# Design review of a minibinder against an N-acetyltransferase domain-containing protein

The target was an N-acetyltransferase domain-containing protein from Pseudomonadota.

Target sequence: MKKLGIFINDQPAFEYDRSIELDGRQAAFLVKMDHDMDRGFRIHGELVSDPDVRQKATFVAMNLLKALRQQDQGKIAVSCAYISRRLPHVIEVHARDQDDRIHIEFVEEH

Starting binder sequence: SEKDSLKIFDLNERIDGYPKEEQEIIKSFAGKNSFFFLSKEKKKEILETLDRIEKKLDKEAKEAQ

The two are predicted to dock like this:
Amino acid sequence: MKKLGIFINDQPAFEYDRSIELDGRQAAFLVKMDHDMDRGFRIHGELVSDPDVRQKATFVAMNLLKALRQQDQGKIAVSCAYISRRLPHVIEVHARDQDDRIHIEFVEEH
Amino acid sequence: SEKDSLKIFDLNERIDGYPKEEQEIIKSFAGKNSFFFLSKEKKKEILETLDRIEKKLDKEAKEAQ
Repeated sequence: MKKLGIFINDQPAFEYDRSIELDGRQAAFLVKMDHDMDRGFRIHGELVSDPDVRQKATFVAMNLLKALRQQDQGKIAVSCAYISRRLPHVIEVHARDQDDRIHIEFVEEH
Repeated sequence: SEKDSLKIFDLNERIDGYPKEEQEIIKSFAGKNSFFFLSKEKKKEILETLDRIEKKLDKEAKEAQ
């Protein structure tokens, strides 16, 4: 059984079932997210103009924190699906409030 | 003009602007996953932490504009 765990300052906050199959429209939506992010975005005020998959997943994880605060189940699930599909070896996402910044860490299975 | 290619991107704002049929696709991602599986006390603590985190992220985005 494979899960993706979301942790906030080391507290478990959400658990996503990564075994869920996506249909074609859901998979296409993740591609749309990729294309939107190809326009570039800022992480900690710094422009990322040609993001790689890890940078995109980091940006999605930061937006996941907003979705969790809003308790928006759709946005939470799509964000977790994105991270799970693009980083298939990641089993935990940690958000830590350190040094006046939010740090995202991906923990991979061995 | 390069203004649109370098603007700060907020994925949640972009998602909220999608057509209604795509909003229905987003809702379809929701399932049996639990938001919090800890005690009600820990849930309150996590939500308060998320509120502080969101304020910091919003401040960073505003300063980058």

Every structure and binding outcome here is a prediction from a modeled interface, not a measurement.

Design 1. Leu38Ile/Lys42His was, in summary, a neutral change in predicted binding. In a binder loop, Leu38 had rested on target Pro12, whereas Ile38 only grazed Ala13. In the binder's fourth helix, His42 settled against target Gln11, which lysine had only brushed. These small shifts may have offset each other, and the starting design was kept.

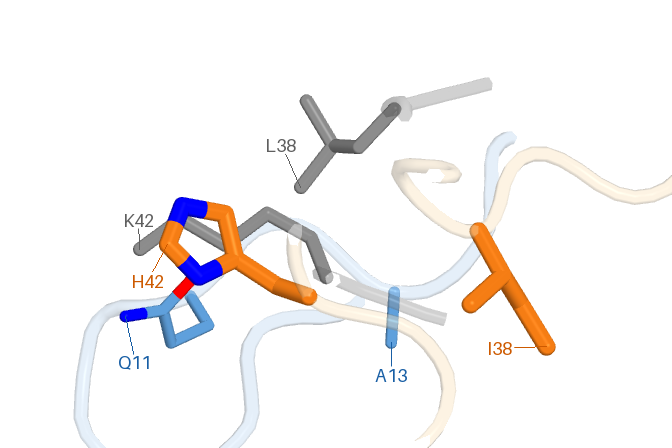
Leu38Ile/Lys42His near target Gln11 and Ala13, with the old binder laid onto the new pose, old side chains in gray, new ones in orange and target residues in blue. The close-ups each come from a single predicted structure, whose polar contacts are dashed; the discussion ignores those that don't recur across predictions.

Design 2. Phe29Gly did not change predicted binding and was set aside. From the binder's third helix, the ring had filled a largely hydrophobic pocket formed by target Leu22, Gln26, Phe29, Leu30, Ala77, Val78 and Ala81. Glycine kept only faint contact with Gln26 and Ala77. The contacts did not explain why so much packing could be lost without a penalty.

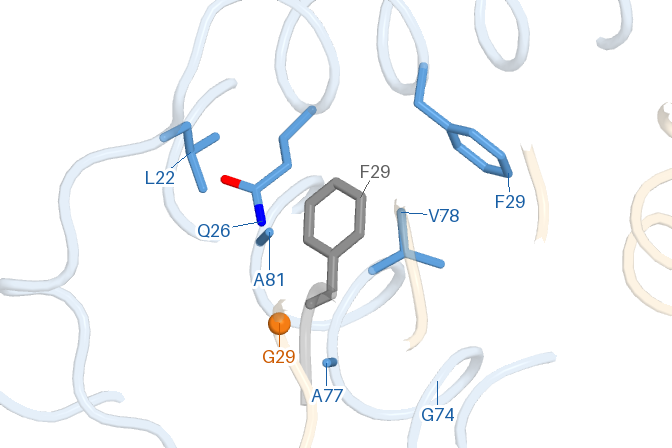
Phe29Gly among target Leu22, Gln26, Phe29, Ala77, Val78 and Ala81.

Design 3. Against the best design so far, Asp16Ser was computed to be flat for binding. Asp16, in the binder's second helix, had formed a salt bridge with target Lys75, and serine replaced it with a hydrogen bond to the same lysine. A neutral polar partner apparently served about as well as a charged one. The edit was not kept.

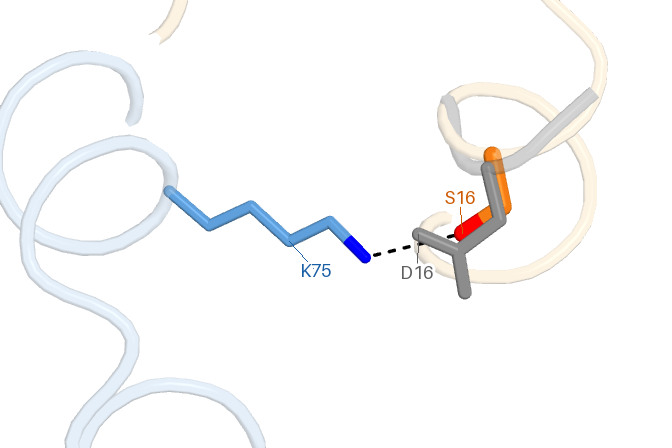
Asp16Ser beside target Lys75.

Design 4. Tyr18Lys amounted to a neutral change in the prediction and was dropped. The binder's loop tyrosine had lain against target Phe29 and Lys32 and hydrogen-bonded to Asp36. Lysine found no lasting partner, and the salt bridge from binder Asp10 to target Lys66 also disappeared. The outcome suggested that the tyrosine's contacts were dispensable in this design.

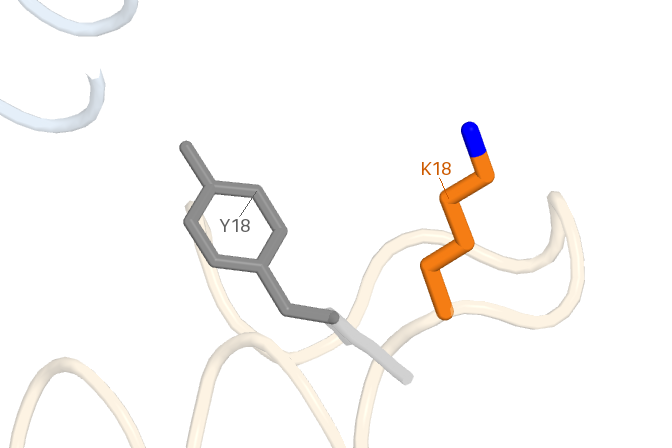
Tyr18Lys, with the old binder laid onto the new pose and no target residue near enough to draw.

Design 5. Asp16Trp neither helped nor hurt modeled binding. The binder gave up its salt bridge to target Lys75, and the indole lay against Lys75 and Val78 instead. Lysine's long carbon chain can support a ring, so nonpolar contact may have made up for the lost charge pair. As with serine, the edit was not adopted.

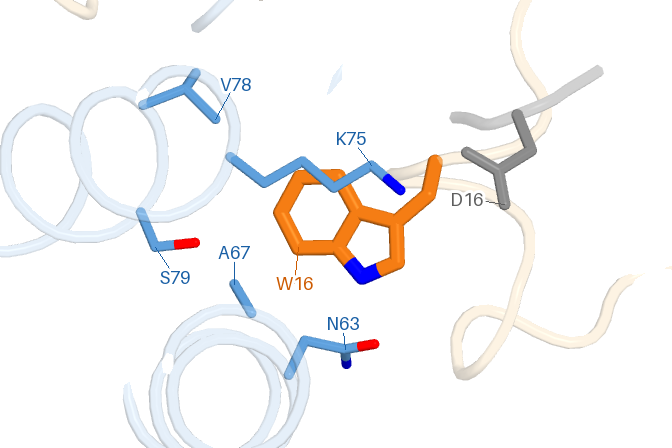
Asp16Trp with target Lys75, Val78 and their neighbors.

Design 6. Glu60Trp was computed to be level with the best design so far. Late in the binder's fourth helix, Glu60 had hydrogen-bonded to His44 in a target loop, and tryptophan packed against that histidine instead. Histidine can partner either a polar group or a ring, which may explain the even exchange. The starting design remained the reference.

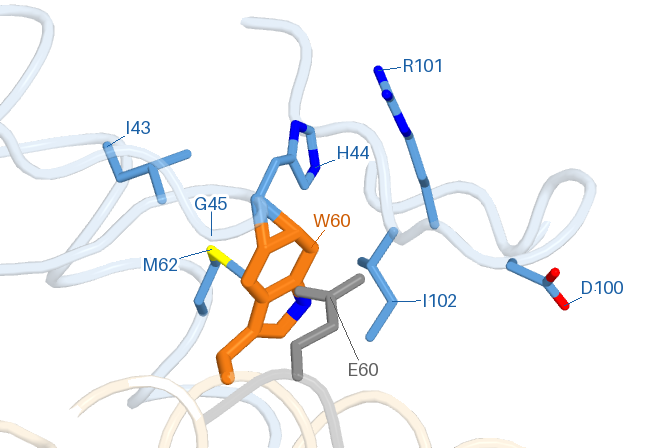
Glu60Trp near target His44, Gly45, Met62 and Ile102.

Design 7. Tyr18Glu/Leu50Phe was a predicted setback and was discarded. Binder Glu18 formed a salt bridge with target Lys32 but put a negative charge near Asp36, the tyrosine's former hydrogen-bond partner. In the binder's fourth helix, Leu50 had nestled among target Ile8, Leu65, Leu68 and Arg69. Phenylalanine lost Ile8 and Leu68 while picking up Lys66. Charge repulsion, a poorly fitting ring or both could have been responsible.

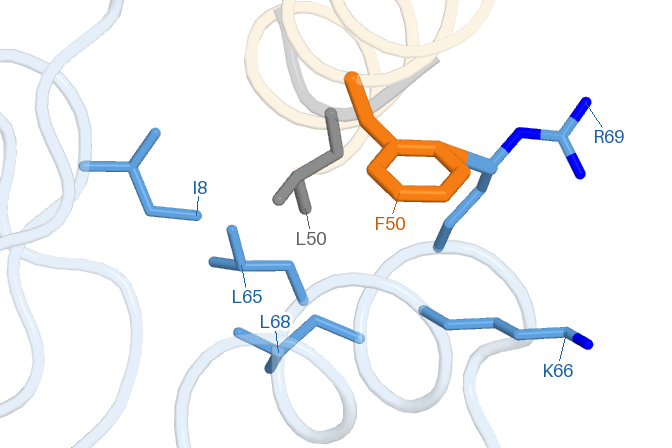
Leu50Phe among target Ile8, Leu65, Lys66, Leu68 and Arg69.

Design 8. Glu22Asp helped predicted binding and became the best design so far. In the binder's third helix, the shorter acid kept its salt bridge to target Lys32 and added contact with target Phe29. Binder Arg14 gained a hydrogen bond to the backbone of target Gly40, while binder Asn12 lost one to target Asn63. Holding the same charge pair on a shorter side chain may have let the surfaces sit more snugly.

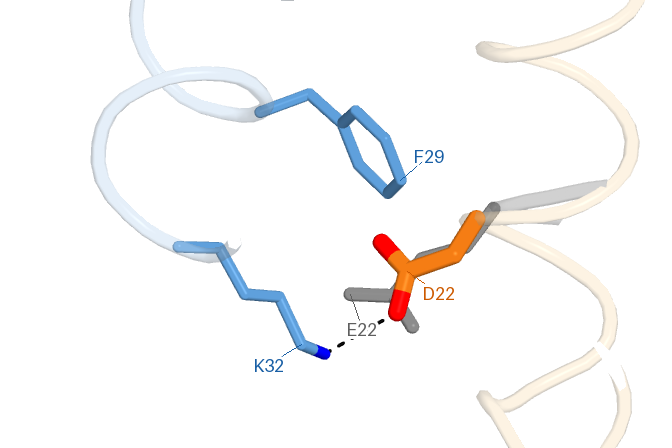
Glu22Asp beside target Phe29 and Lys32.

Design 9. Compared with the Asp22 design, Ile15Thr/Glu54Asp was computed to be negative for binding and was dropped. Position 15, in the binder's second helix, touched the target only lightly with either residue. In the fourth helix, shortening Glu54 moved its salt bridge from target Arg69 to Lys66, and binder Asp10 lost its own bridge to that lysine. The two acids may have competed, although neither edit was tested alone.

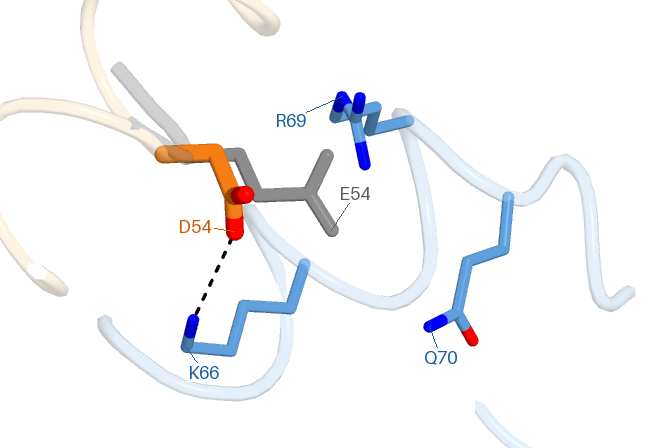
Glu54Asp near target Lys66, Arg69 and Gln70.

Design 10. Phe29Ile was a large predicted setback and was rejected. The binder's ring had occupied the pocket lined by target Leu22, Phe29, Leu30 and Val78, but with isoleucine the complex could not be modeled reliably. Since glycine had been tolerated in the starting design, lost packing alone was an unlikely explanation. A side chain branched close to the backbone may have suited the helix or pocket poorly.

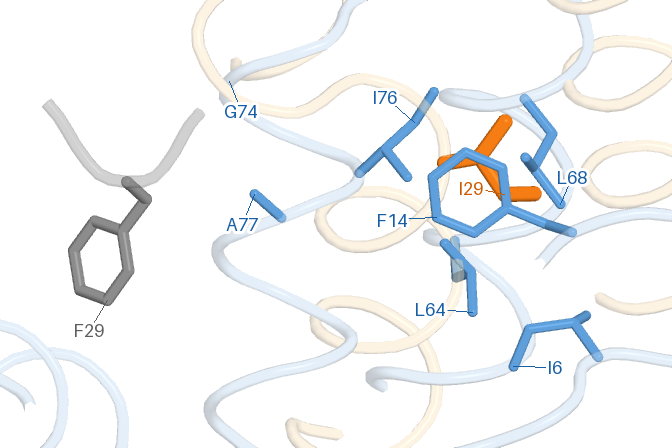
Phe29Ile laid onto the earlier design's pose, near target Phe14, Leu68, Ile76 and Ala77.

Design 11. Ser34Glu made no real difference to predicted binding and was not kept. The binder's loop serine had skimmed target Phe14 and Glu15, and glutamate skimmed Phe14 and Gln73. The new charge found no salt-bridge partner, consistent with a position that contributed little with either side chain.

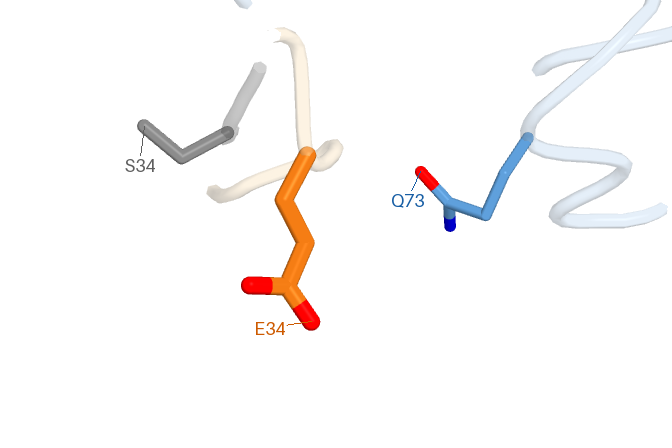
Ser34Glu near target Gln73, with the old binder laid onto the new pose.

Design 12. Phe9Met/Ile25Tyr came out flat for computed binding against the best design so far. Binder Phe9, in a loop, had leaned on target Arg42, while methionine just reached Phe59. In the binder's third helix, Ile25 had covered target Arg25, Gln26 and Phe29. Tyrosine engaged only Arg25 but added a hydrogen bond to it, perhaps compensating for the narrower packing. Neither edit was carried forward.

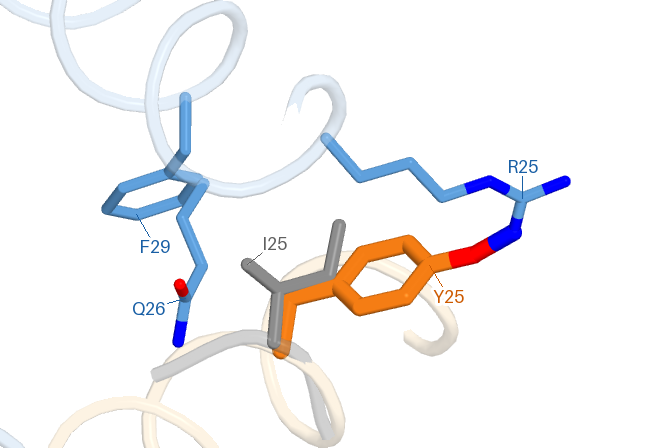
Ile25Tyr beside target Arg25, Gln26 and Phe29.

Design 13. Phe9Val was a neutral change in the model and was set aside. Valine made only glancing contact with target Arg42 and Phe59, where the binder's ring had packed against Arg42. Together with the methionine variant, this suggested that position 9 did not need an aromatic side chain.

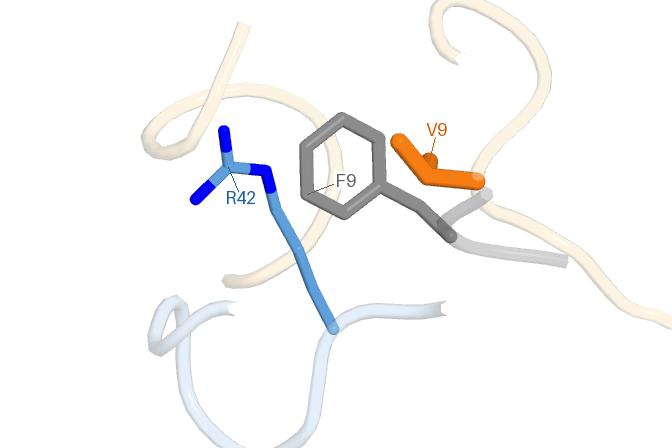
Phe9Val near target Arg42.

Design 14. Phe35Gln left predicted binding about where it was and was not adopted. The binder's loop phenylalanine had rested on target Leu68 and Gln71, whereas glutamine made only slight contact with Phe14 and Glu15. The ring evidently added little that a weakly engaged polar residue could not match.

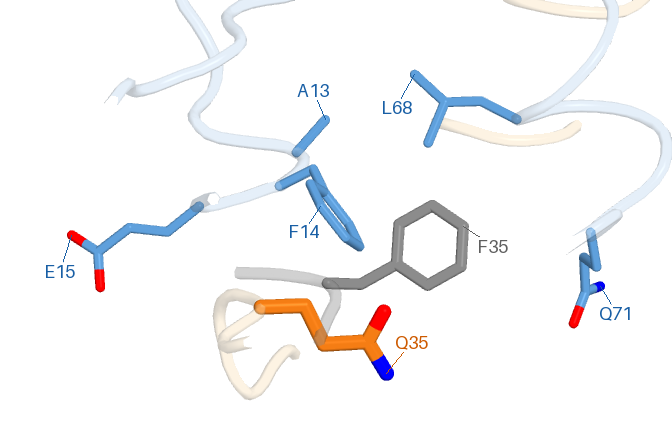
Phe35Gln among target Phe14, Glu15, Leu68 and Gln71.

Design 15. Phe35Leu/Phe36Ser was computed to be positive for binding, and both edits were carried forward. Binder Leu35 left target Leu68 and Gln71 for Phe14, Gln73 and Ala77, and its backbone hydrogen-bonded to Gln73. Ser36 gave up the ring's contact with target Ala13, and binder Leu38 took it over, adding a backbone-to-backbone hydrogen bond. Binder Phe37 also gained contact with target Gln71. Removing the bulky rings may have let the loop settle along the target strand, but neither edit could be credited alone.

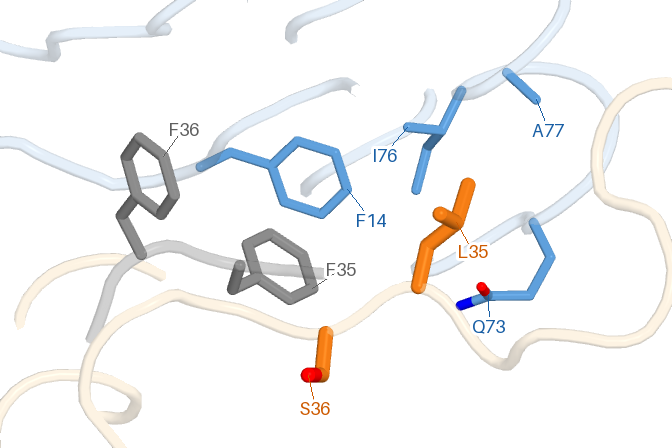
Phe35Leu/Phe36Ser near target Phe14, Gln73, Ile76 and Ala77, with the old binder laid onto the new pose.

Design 16. Asn33Gln was a predicted improvement and became the best design so far. In the same binder loop, asparagine had no persistent contact with the target. Glutamine packed against target Tyr16 and Asp17 and hydrogen-bonded to the Asp17 backbone, while binder Lys32 gained contact with target Ile20. The extra methylene probably gave the amide the reach it needed to meet the strand.

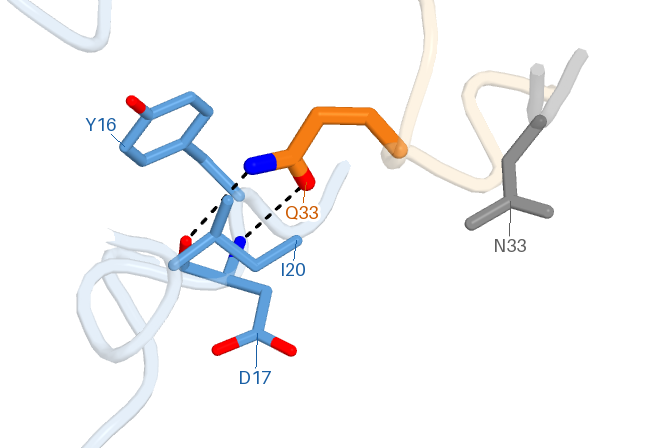
Asn33Gln near target Tyr16, Asp17 and Ile20, with the old binder laid onto the new pose.

Design 17. Leu6Gln/Phe29Gly hurt predicted binding badly and was rejected. In the binder's first helix, Leu6 had lain against target Arg39, while glutamine only brushed Arg42. Gly29 again vacated the hydrophobic pocket, and binder Arg14 came close to the like-charged target Arg39. Glycine alone had been neutral in the starting design, so the loss could have reflected Gln6, the combination, or a greater dependence on the ring after the intervening edits.

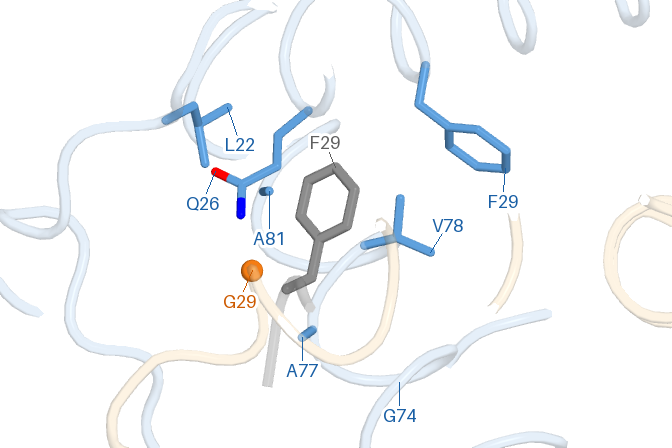
Phe29Gly with target Leu22, Gln26, Phe29, Ala77, Val78 and Ala81.

Design 18. Against the best design so far, Leu50Met was computed to be strongly negative for binding and was dropped. Methionine touched the same target residues as leucine: Ile8, Leu65, Leu68 and Arg69. Elsewhere, binder Leu57 lost target Met62, and binder Arg14 again approached target Arg39. These changes did not clearly account for so large a loss. Leucine's compact, branched shape may have fitted better than either a flexible chain or the ring in design 7.

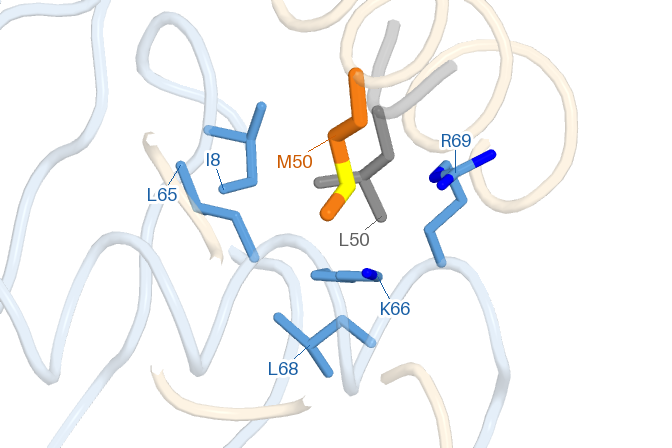
Leu50Met among target Ile8, Leu65, Lys66, Leu68 and Arg69.

Design 19. Phe37His was a setback in the prediction and was not kept. The binder's loop phenylalanine had packed against target Phe14 and Gln71, but histidine held no stable contact. Nearby binder Leu35 also lost its packing and backbone hydrogen bond with target Gln73. The smaller, more polar ring probably supported this loop less well.

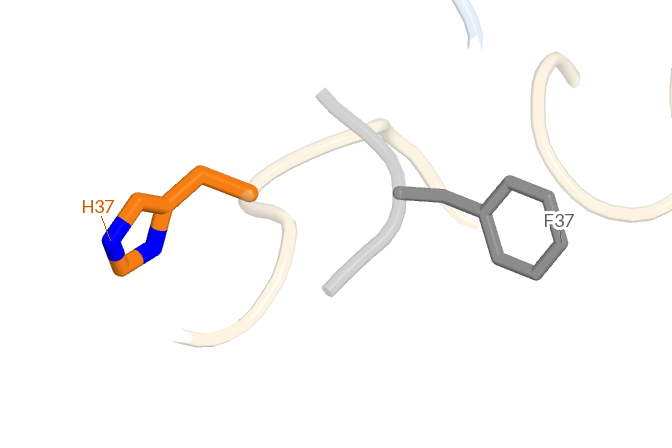
Phe37His, with the old binder laid onto the new pose and no target residue within drawing range.

The best design overall was design 16, which carried Glu22Asp/Asn33Gln/Phe35Leu/Phe36Ser. It was predicted to bind far better than the starting design, with a confidently modeled interface.

Final binder sequence: SEKDSLKIFDLNERIDGYPKEDQEIIKSFAGKQSLSFLSKEKKKEILETLDRIEKKLDKEAKEAQ

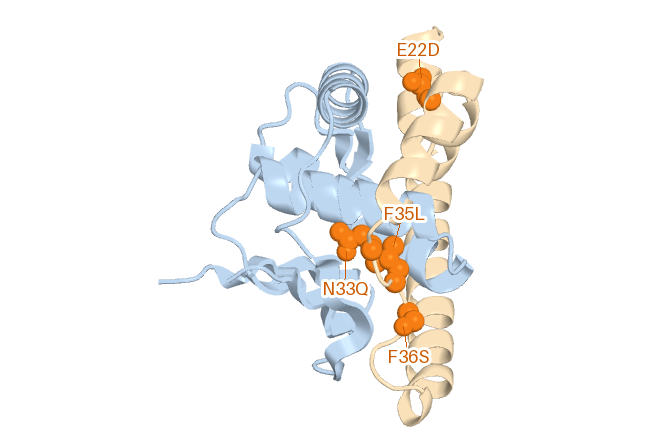
The whole final complex, with the target in pale blue, the binder in pale orange and side chains that differ from the start as orange spheres.

For this target, the predictions favored hydrophobic side chains of particular shapes: binder Phe29 in the pocket around target Leu22, Phe29, Leu30 and Val78, Leu50 against target Ile8, Leu65 and Leu68, and Phe37 against target Phe14 and Gln71. Isoleucine at 29, methionine at 50 and histidine at 37 each lowered predicted binding on their own. Glycine at 29 was tolerated only in the starting design and was not a safe substitute.

The predictions also favored a binder loop lying close along the target strand from Pro12 to Asp17. That meant a long amide at 33 to reach the Asp17 backbone, and leucine at 35 together with serine at 36, which went with backbone pairing between binder Leu38 and target Ala13.

Among the charged contacts, the predictions preferred a short acid at binder position 22 facing target Lys32. The final model also paired binder Asp10 and Asp58 with target Lys66, and Asp51 and Glu54 with target Arg69. An acid at binder position 18, a shorter acid at 54 and glutamine at 6 each appeared only in paired edits that fared worse, so they warranted caution without being individually to blame. Binder positions 9, 16, 34 and 60 accepted the substitutions tried with little predicted effect.